# A nanobody against a Bacillaceae flavoprotein

The nanobody covers a surface of this Bacillaceae flavoprotein where helices lie against strands. Aromatic and aliphatic side chains share the area with several acidic residues, glutamines and an arginine.

Target sequence: MDNQPFRSALEAFLLAWENSSLRELETFISTDYQAREVRAGDIDAFGYEESVEGWKQGFTFVKEQQAEWEIRKLSVIPLKEDETMAILYATIVLDGKPMETGNMFFNTFKKREEGWKLVRSYIETGVAGGS

Starting nanobody: EVQLVESGGGVVQPGGSLRLSCAASGFNFGILDMYWYRQAAGIERELIASIDFKGNTNYVDSVKGRFTISRDNSENTMYLQMNSLRAEDTGLYYCTAIELNVFPAKPRNMEYWGQGTLVTVSS

Backbone model:
Amino acid sequence: MDNQPFRSALEAFLLAWENSSLRELETFISTDYQAREVRAGDIDAFGYEESVEGWKQGFTFVKEQQAEWEIRKLSVIPLKEDETMAILYATIVLDGKPMETGNMFFNTFKKREEGWKLVRSYIETGVAGGS
Amino acid sequence: EVQLVESGGGVVQPGGSLRLSCAASGFNFGILDMYWYRQAAGIERELIASIDFKGNTNYVDSVKGRFTISRDNSENTMYLQMNSLRAEDTGLYYCTAIELNVFPAKPRNMEYWGQGTLVTVSS
């Protein structure tokens, strides 16, 4: 399966994230986006609007604290012809030190006429970074 | 699992001192905003002091100059030094924390509470 167009889309998504660019990042999020997030033993469901607000909250924090995103691509897994999962681990470097834990994202992108869009996520919080 | 555990409460005479501790486990301590609340009998809990993750502090007027909030990130512990204690300081003291959700997705900060430690100021 040829992942070259997806890899370019994923790199653009990660660049928007690394630059804390909400305008650019929003263009990757499908309006029918659905997510599950594990937090403190609970599982929350949310959609597009809450996702955009969550990105806004995180980007605002990083800009205000002059922090940096640290994002690792763990895997890229083709699921079907028009759907690919990227598994990412993300944390924040604050005052020159990465946080002890971060979030692991299981992000499914779907190929649409407008390009690859994030349509589903499963998110584990509080994951030790190891490095 | 996450947990906040207060200690250091007790009985003290007016004018005395106590130091409360709040041990936090299972958190990214470096992004906790932390707070002390107190509750006297028959009254709603009141915020008395706060310390954010950068170490900035705030106090209500009734404790300014007498109480000092601090944190030690290497021990994952917050403290409240209480000096010049008065009878009206008697109550149950709660440690609370808000863990900031700085990662994308759901924009909720999680709030946690300890069980409280009793401070009695009496002659």
């Amino acid at each position: 399966m040829d992942n070259q167009p997806f890899r370019s889309a994923l790199e653009a998504f990660l660049l928007a994230w690394e630059n804390s660019s909400l305008r650019e990042l929003e263009t990757f999020i499908s309006t029918d986006y659905q997510a599950r997030e594990v937090r403190a033993g609970d599982i929350d469901a949310f959609g597009y609007e809450e996702s955009v607000e969550g990105w806004k909250q995180g980007f605002t924090f990083v800009k205000e604290q002059q922090a940096e995103w640290e994002i690792r691509k763990l895997s890229v897994i083709p699921l079907k012809e028009d759907e690919t999962m990227a598994i990412l681990y993300a944390t924040i470097v604050l005052d020159g030190k990465p946080m002890e834990t971060g979030n692991m994202f299981f992000n499914t992108f779907k190929k649409r006429e407008e390009g690859w869009k994030l349509v589903r996520s499963y998110i584990e919080t509080g994951v030790a970074g190891g490095s | 699992e996450v947990q906040l555990v207060e200690s250091g409460g007790g009985v003290v005479q007016p004018g005395g001192s106590l130091r409360l501790s709040c041990a936090a486990s299972g958190f990214n301590f470096g992004i906790l905003d932390m707070y002390w609340y107190r509750q006297a009998a028959g009254i709603e809990r009141e915020l008395i002091a706060s310390i954010d993750f950068k170490g900035n502090t705030n106090y209500v007027d009734s404790v300014k100059g007498r109480f000092t909030i601090s944190r030690d990130n290497s021990e994952n512990t917050m403290y409240l030094q209480m000096n010049s204690l008065r009878a009206e300081d008697t109550g149950l003291y709660y440690c609370t924390a808000i863990e900031l959700n700085v990662f994308p997705a759901k924009p909720r900060n999680m709030e946690y509470w300890g069980q409280g430690t009793l401070v009695t100021v009496s002659s």

Every structure and binding outcome here comes from computation, not measurement. Numbering runs sequentially along each chain rather than by an antibody scheme, and residues belong to the nanobody unless marked as the target's. Each trial modifies the working design, the best variant so far.

## Trial 1: N28D/F53D

N28D/F53D loosens the nanobody's predicted hold on the target. In the starting design, Asn28 of CDR1 rests on target Met99 and hydrogen-bonds to target Thr101, while Phe53 of CDR2 lies against target Phe61 and Gln65. The variant cannot be placed reliably, but carboxylates plausibly suit these partly nonpolar sites poorly.

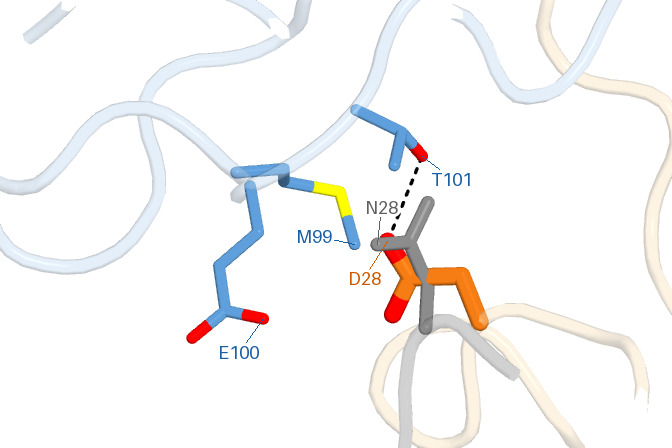
N28D beside target Met99, Glu100 and Thr101, with the old side chain gray, the new one orange and target residues blue. Throughout, dashed lines are the polar contacts of just the one model drawn; a bond that most other predictions lack is treated as absent in the text.

## Trial 2: P107S/N109L

P107S/N109L brings essentially no change in predicted binding and is not kept. In CDR3, Pro107 touches target Glu50, Glu53 and Gly54; serine retains only the Glu53 contact but hydrogen-bonds to target Gln57. Leu109 gives up asparagine's marginal contact with that glutamine. New polar interactions, including a salt bridge from Arg108 to target Glu37, may offset the lost packing.

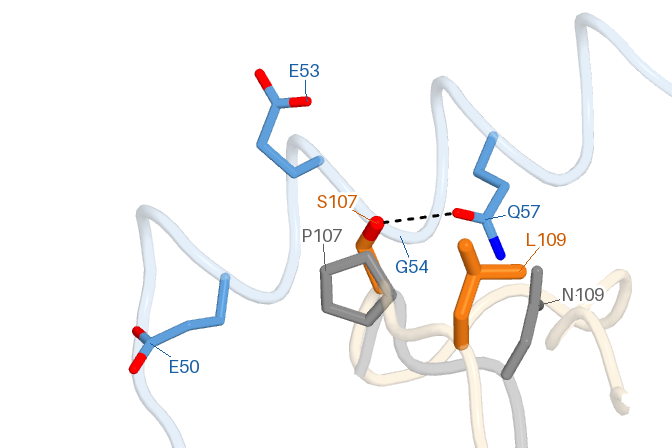
P107S/N109L with target Glu50, Glu53, Gly54 and Gln57.

## Trial 3: K106W/R108Q

The K106W/R108Q variant's predicted affinity is roughly maintained, and the starting design stays. Tryptophan loses Lys106's backbone hydrogen bond to target Glu37 but extends its packing from target Asp44 and Phe46 to Arg39 and Glu50. Gln108 makes a backbone bond to target Arg39, which Arg108 only grazes, while Asn101 loses its bond there. The exchanges appear to cancel.

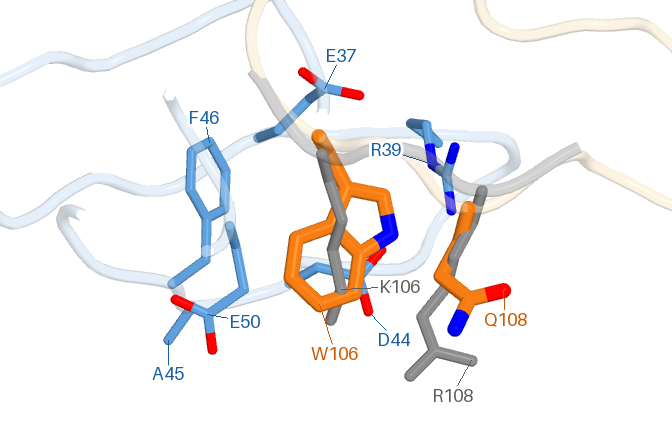
K106W/R108Q with target Glu37, Arg39, Asp44, Phe46 and Glu50.

## Trial 4: K106Q/R108K

K106Q/R108K tightens the predicted hold and becomes the working design. Gln106 hydrogen-bonds to target Glu37 and Asp44 while staying against target Phe46. Lys108 adds a backbone bond to target Arg39 and a salt bridge to target Asp44, and Lys54 pairs with target Glu64. Better pairing with these acids may outweigh the lost contacts of Asn101 and Pro104 with target Arg39 and Phe105, a hydrogen bond and packing respectively.

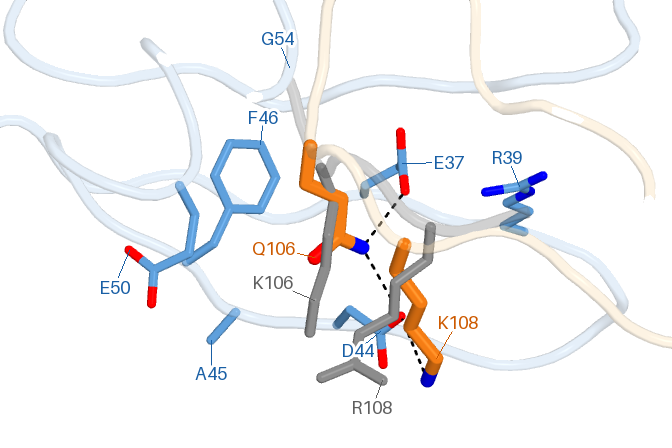
K106Q/R108K with target Glu37, Arg39, Asp44 and Phe46.

## Trial 5: F53T/Q106K

F53T/Q106K gives a better predicted binder and is carried forward. Thr53 preserves phenylalanine's contact with target Phe61 and hydrogen-bonds to target Gln65 through both backbone and side chain. The restored Lys106 trades glutamine's hydrogen bonds for a backbone bond to target Glu37 and lies along target Asp44, Phe46 and Glu50. Threonine's bonds could explain the gain, though neither replacement is tested alone.

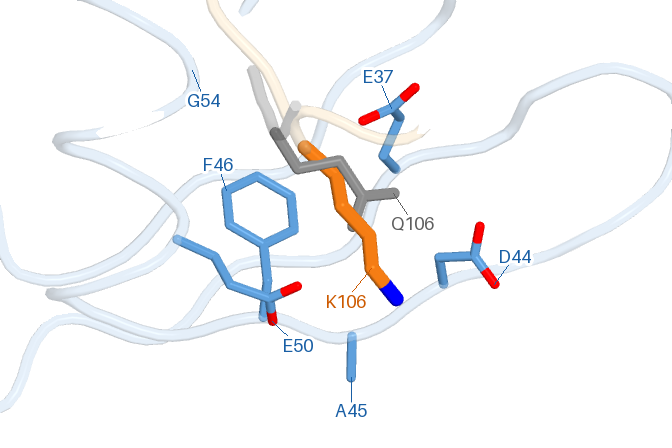
Q106K with target Glu37, Asp44, Phe46 and Glu50.

## Trial 6: V102Y/M110E

Predicted affinity falls sharply with V102Y/M110E. In the working design, Val102 fits against target Phe61 and Ile92, and Met110 against target Arg39. No dependable model of the new complex emerges; tyrosine may be too bulky, or glutamate a poor substitute for methionine's packing.

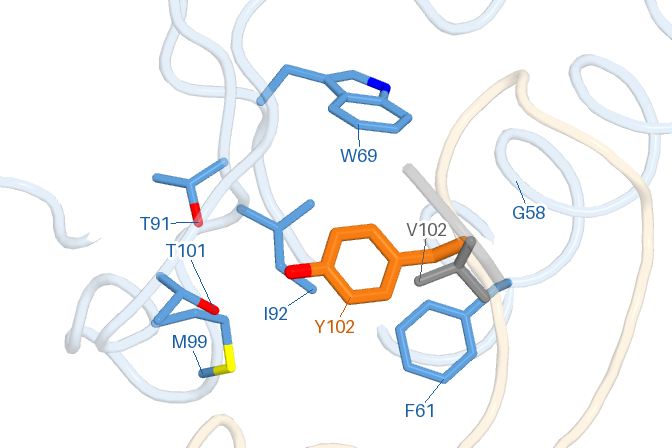
V102Y with target Gly58, Phe61, Trp69 and Ile92.

## Trial 7: I31L/F103S

I31L/F103S leaves the modelled hold looser. Leu31 preserves isoleucine's contacts with target Phe61 and Met99. Ser103 exchanges the ring's packing against target Thr91, Ile92, Gly102 and Asn103 for hydrogen bonds to target Glu37 and Asn103, while Lys106 loses its bond to that glutamate. The new bonds probably cannot repay the lost nonpolar burial.

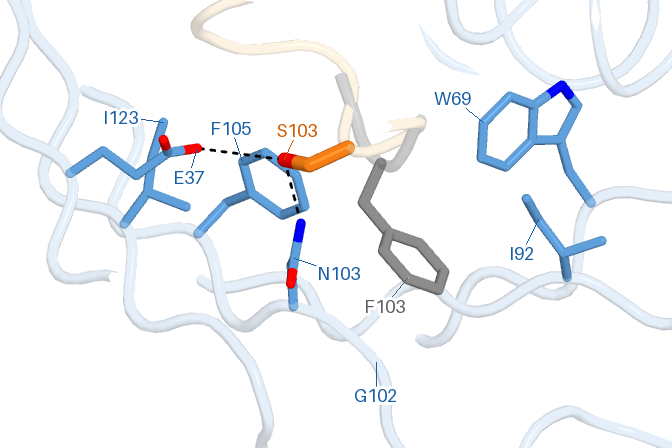
F103S with target Glu37, Ile92, Gly102 and Asn103.

## Trial 8: A105H/K108D

A105H/K108D makes a far worse predicted binder. Ala105 touches target Glu37, whereas histidine meets target Phe46 and Ile123. Asp108 forms a salt bridge with target Arg39 as Glu99 loses its own, and puts negative charge beside target Asp44, formerly lysine's partner. Repulsion is a likely contributor.

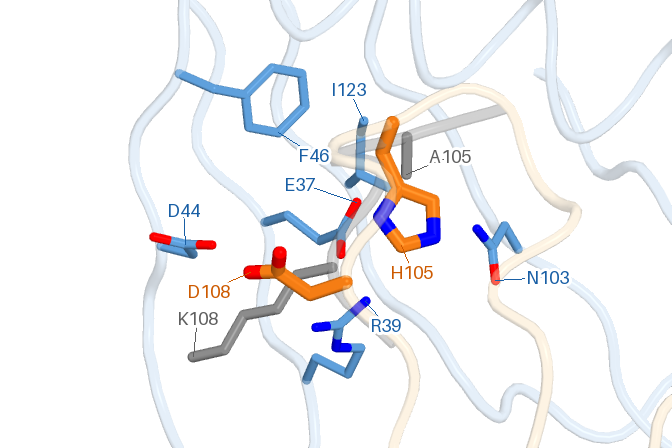
A105H/K108D with target Glu37, Arg39, Asp44, Phe46 and Ile123.

## Trial 9: N28I/N101D

The N28I/N101D variant's computed affinity decreases greatly, and its binding geometry is uncertain. Isoleucine lacks the amide with which Asn28 can bond to target Thr101. Asn101 touches target Arg39 and bonds to target Glu37 and Gln57, so aspartate could set one acid against another.

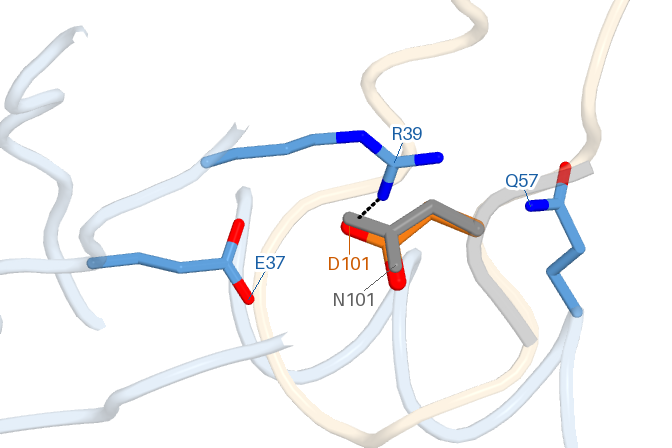
N101D with target Glu37, Arg39 and Gln57.

## Trial 10: E99D/P104A

E99D/P104A leaves the predicted hold much looser. In the working design, Glu99 makes a salt bridge and backbone bond with target Arg39, and Pro104 nestles among target Trp17, Trp55 and Trp69. Both smaller side chains may fall short of their partners, although no trustworthy pose confirms this.

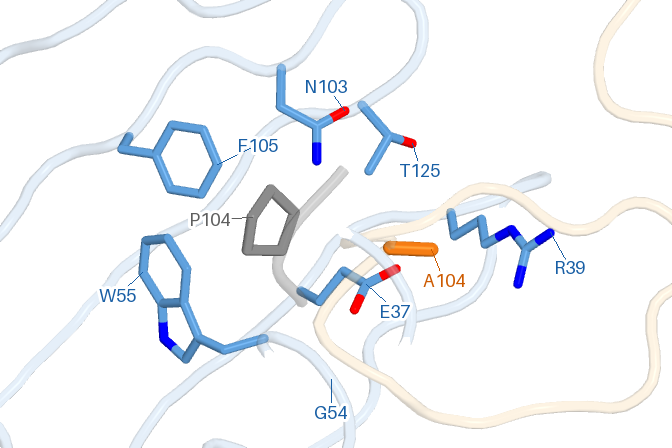
P104A laid onto the working design's pose, with target Gly54, Trp55, Asn103 and Phe105.

## Trial 11: P104A/N109R

P104A/N109R is expected to bind far worse. Ala104 still reaches target Trp17 and Trp55 but not Trp69, and Arg109 loses asparagine's hydrogen bond to target Gln57. Glu99, Asn101 and Lys108 also lose contacts with target Arg39, suggesting a wider shift of the loop.

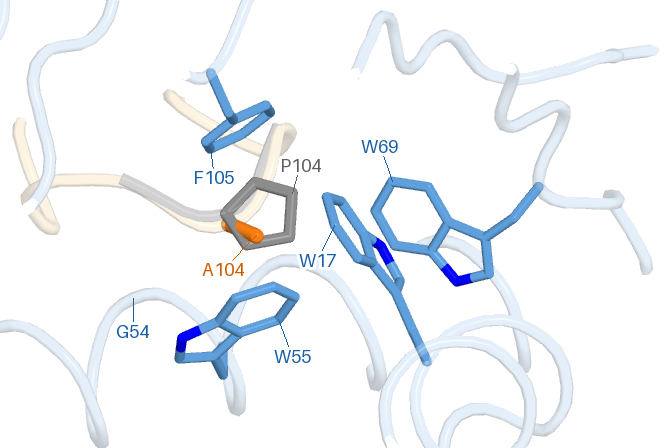
P104A with target Trp17, Trp55, Trp69 and Phe105.

## Trial 12: N28L/V102H

Modelled affinity drops steeply with N28L/V102H, and the nanobody's position is unresolved. Leucine cannot reproduce Asn28's side-chain bond to target Thr101, while histidine brings a polar ring to valine's nonpolar site at target Phe61 and Ile92. Either could be responsible.

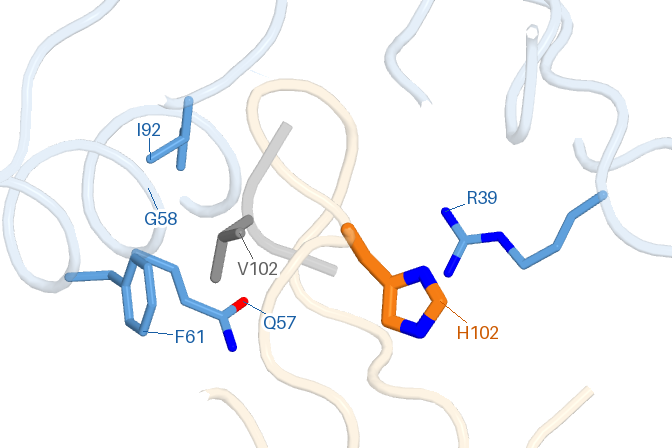
V102H with target Gln57, Gly58, Phe61 and Ile92.

## Trial 13: P107R/K108Y

P107R/K108Y greatly weakens the computed hold. Arg107 gains a salt bridge to target Glu53 but loses proline's contacts with target Glu50 and Gly54. Tyr108 merely brushes target Asp44, forfeiting lysine's salt bridge there and its backbone bond to target Arg39. Glu99 and Asn101 also shed hydrogen bonds, apparently more than the new ion pair can offset.

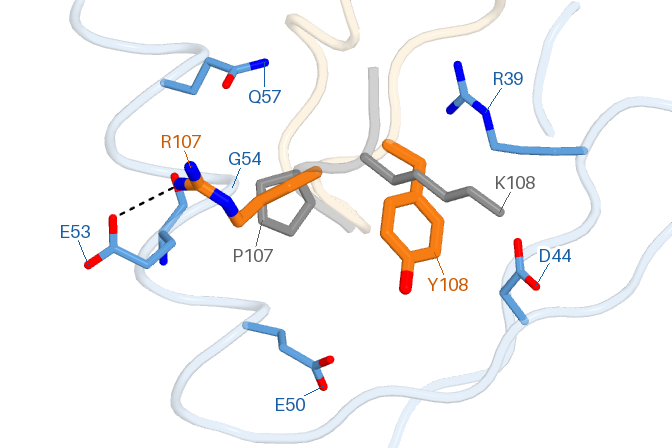
P107R/K108Y with target Arg39, Asp44, Glu50, Glu53 and Gly54.

## Trial 14: K54R/K106S

K54R/K106S yields a better predicted binder and becomes the working design. Arg54 keeps lysine's salt bridge to target Glu64 and adds packing against it. Ser106 hydrogen-bonds to target Glu37 and touches target Phe46, releasing target Asp44 and Glu50. Val102 and Ala105 now reach target Gly58 and Ile123 respectively, so the loop may sit more snugly.

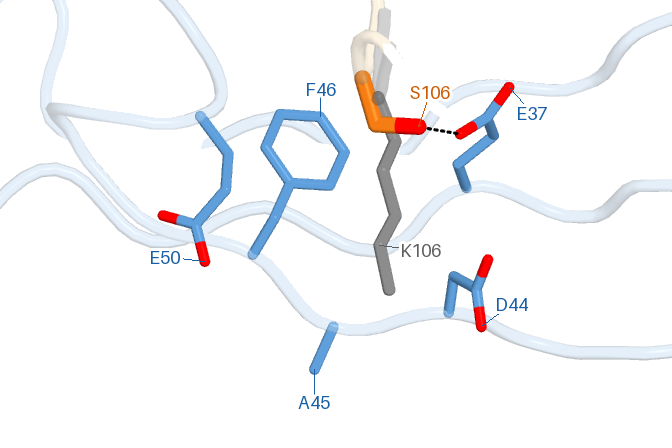
K106S with target Glu37, Asp44, Phe46 and Glu50.

## Trial 15: T53R/K108V

The T53R/K108V variant's predicted affinity is far lower. Arg53 still meets target Phe61 but loses threonine's hydrogen bonds to target Gln65. Val108 keeps the backbone bond to target Arg39 while removing positive charge from an acidic neighborhood. Both may matter, as may Phe103's lost backbone bond to target Asn103.

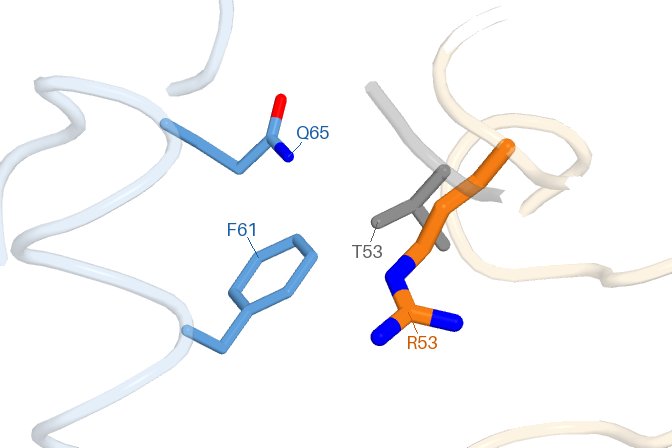
T53R with target Phe61 and Gln65.

## Trial 16: E99Q/P104L

E99Q/P104L leaves the expected hold much weaker. Neutral Gln99 loses glutamate's salt bridge and backbone bond to target Arg39, and Arg54 loses its bridge to target Glu64. Leu104 keeps proline's tryptophan contacts and adds target Gly58 and Phe59, but extra packing seemingly cannot replace the ion pairs or proline's rigidity.

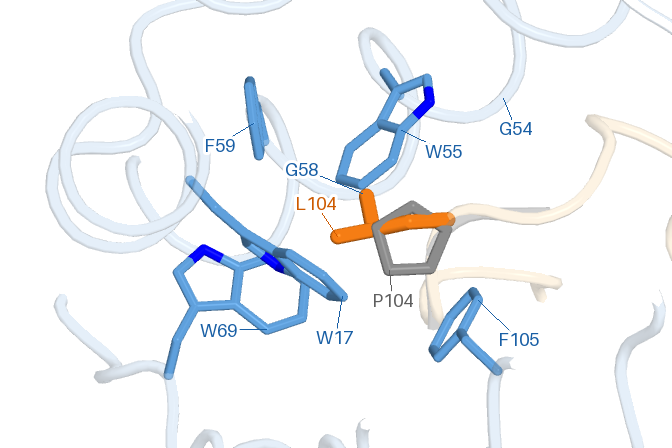
P104L with target Trp17, Trp55, Gly58, Phe59 and Trp69.

## Trial 17: P104F/K108D

P104F/K108D produces a far worse predicted binder. Phe104 meets target Ser51, Trp55 and Phe105 but loses target Trp17 and Trp69, suggesting that it is too large for proline's site. Asp108 retains the backbone bond to target Arg39 yet again brings like charge near target Asp44.

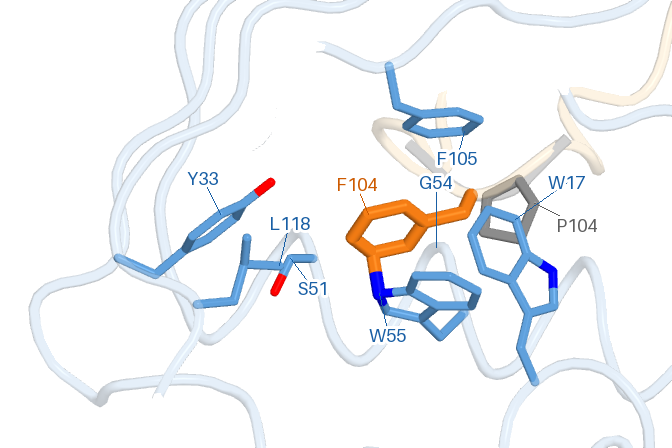
P104F with target Trp17, Ser51, Trp55 and Phe105.

## The resulting design and the target's preferences

The best design is that of trial 14. It carries F53T/K54R/K106S/R108K and is predicted to bind far better than the start.

Final nanobody: EVQLVESGGGVVQPGGSLRLSCAASGFNFGILDMYWYRQAAGIERELIASIDTRGNTNYVDSVKGRFTISRDNSENTMYLQMNSLRAEDTGLYYCTAIELNVFPASPKNMEYWGQGTLVTVSS

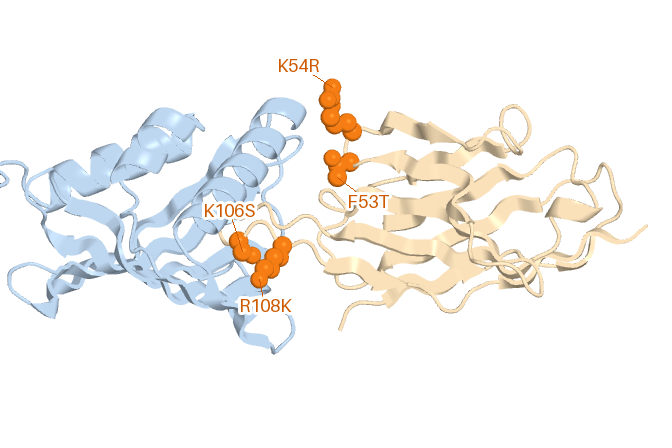
The final complex, with the target pale blue, the nanobody pale orange and side chains that differ from the start as orange spheres.

The predictions favor a nonpolar core in CDR3: compact Val102 against target Phe61 and Ile92, aromatic Phe103 on the target's strands, and Pro104 among its tryptophans. Around it they favor matched polar partners, with acidic Glu99 at target Arg39, neutral hydrogen-bonding Asn101 and Ser106 at target Glu37, and lysine at position 108. Position 106 appears tolerant, also accommodating lysine, glutamine and tryptophan. In the other loops, Asn28 and Ile31 cover target Met99, Thr53 bonds to target Gln65, and basic Arg54 pairs with target Glu64.

Because replacements come in pairs, individual blame remains an inference. Still, the predictions argue against rings at 102, a small polar residue at 103, replacing Asn28, Glu99 or Pro104, and adding acids beside target Glu37 or Asp44.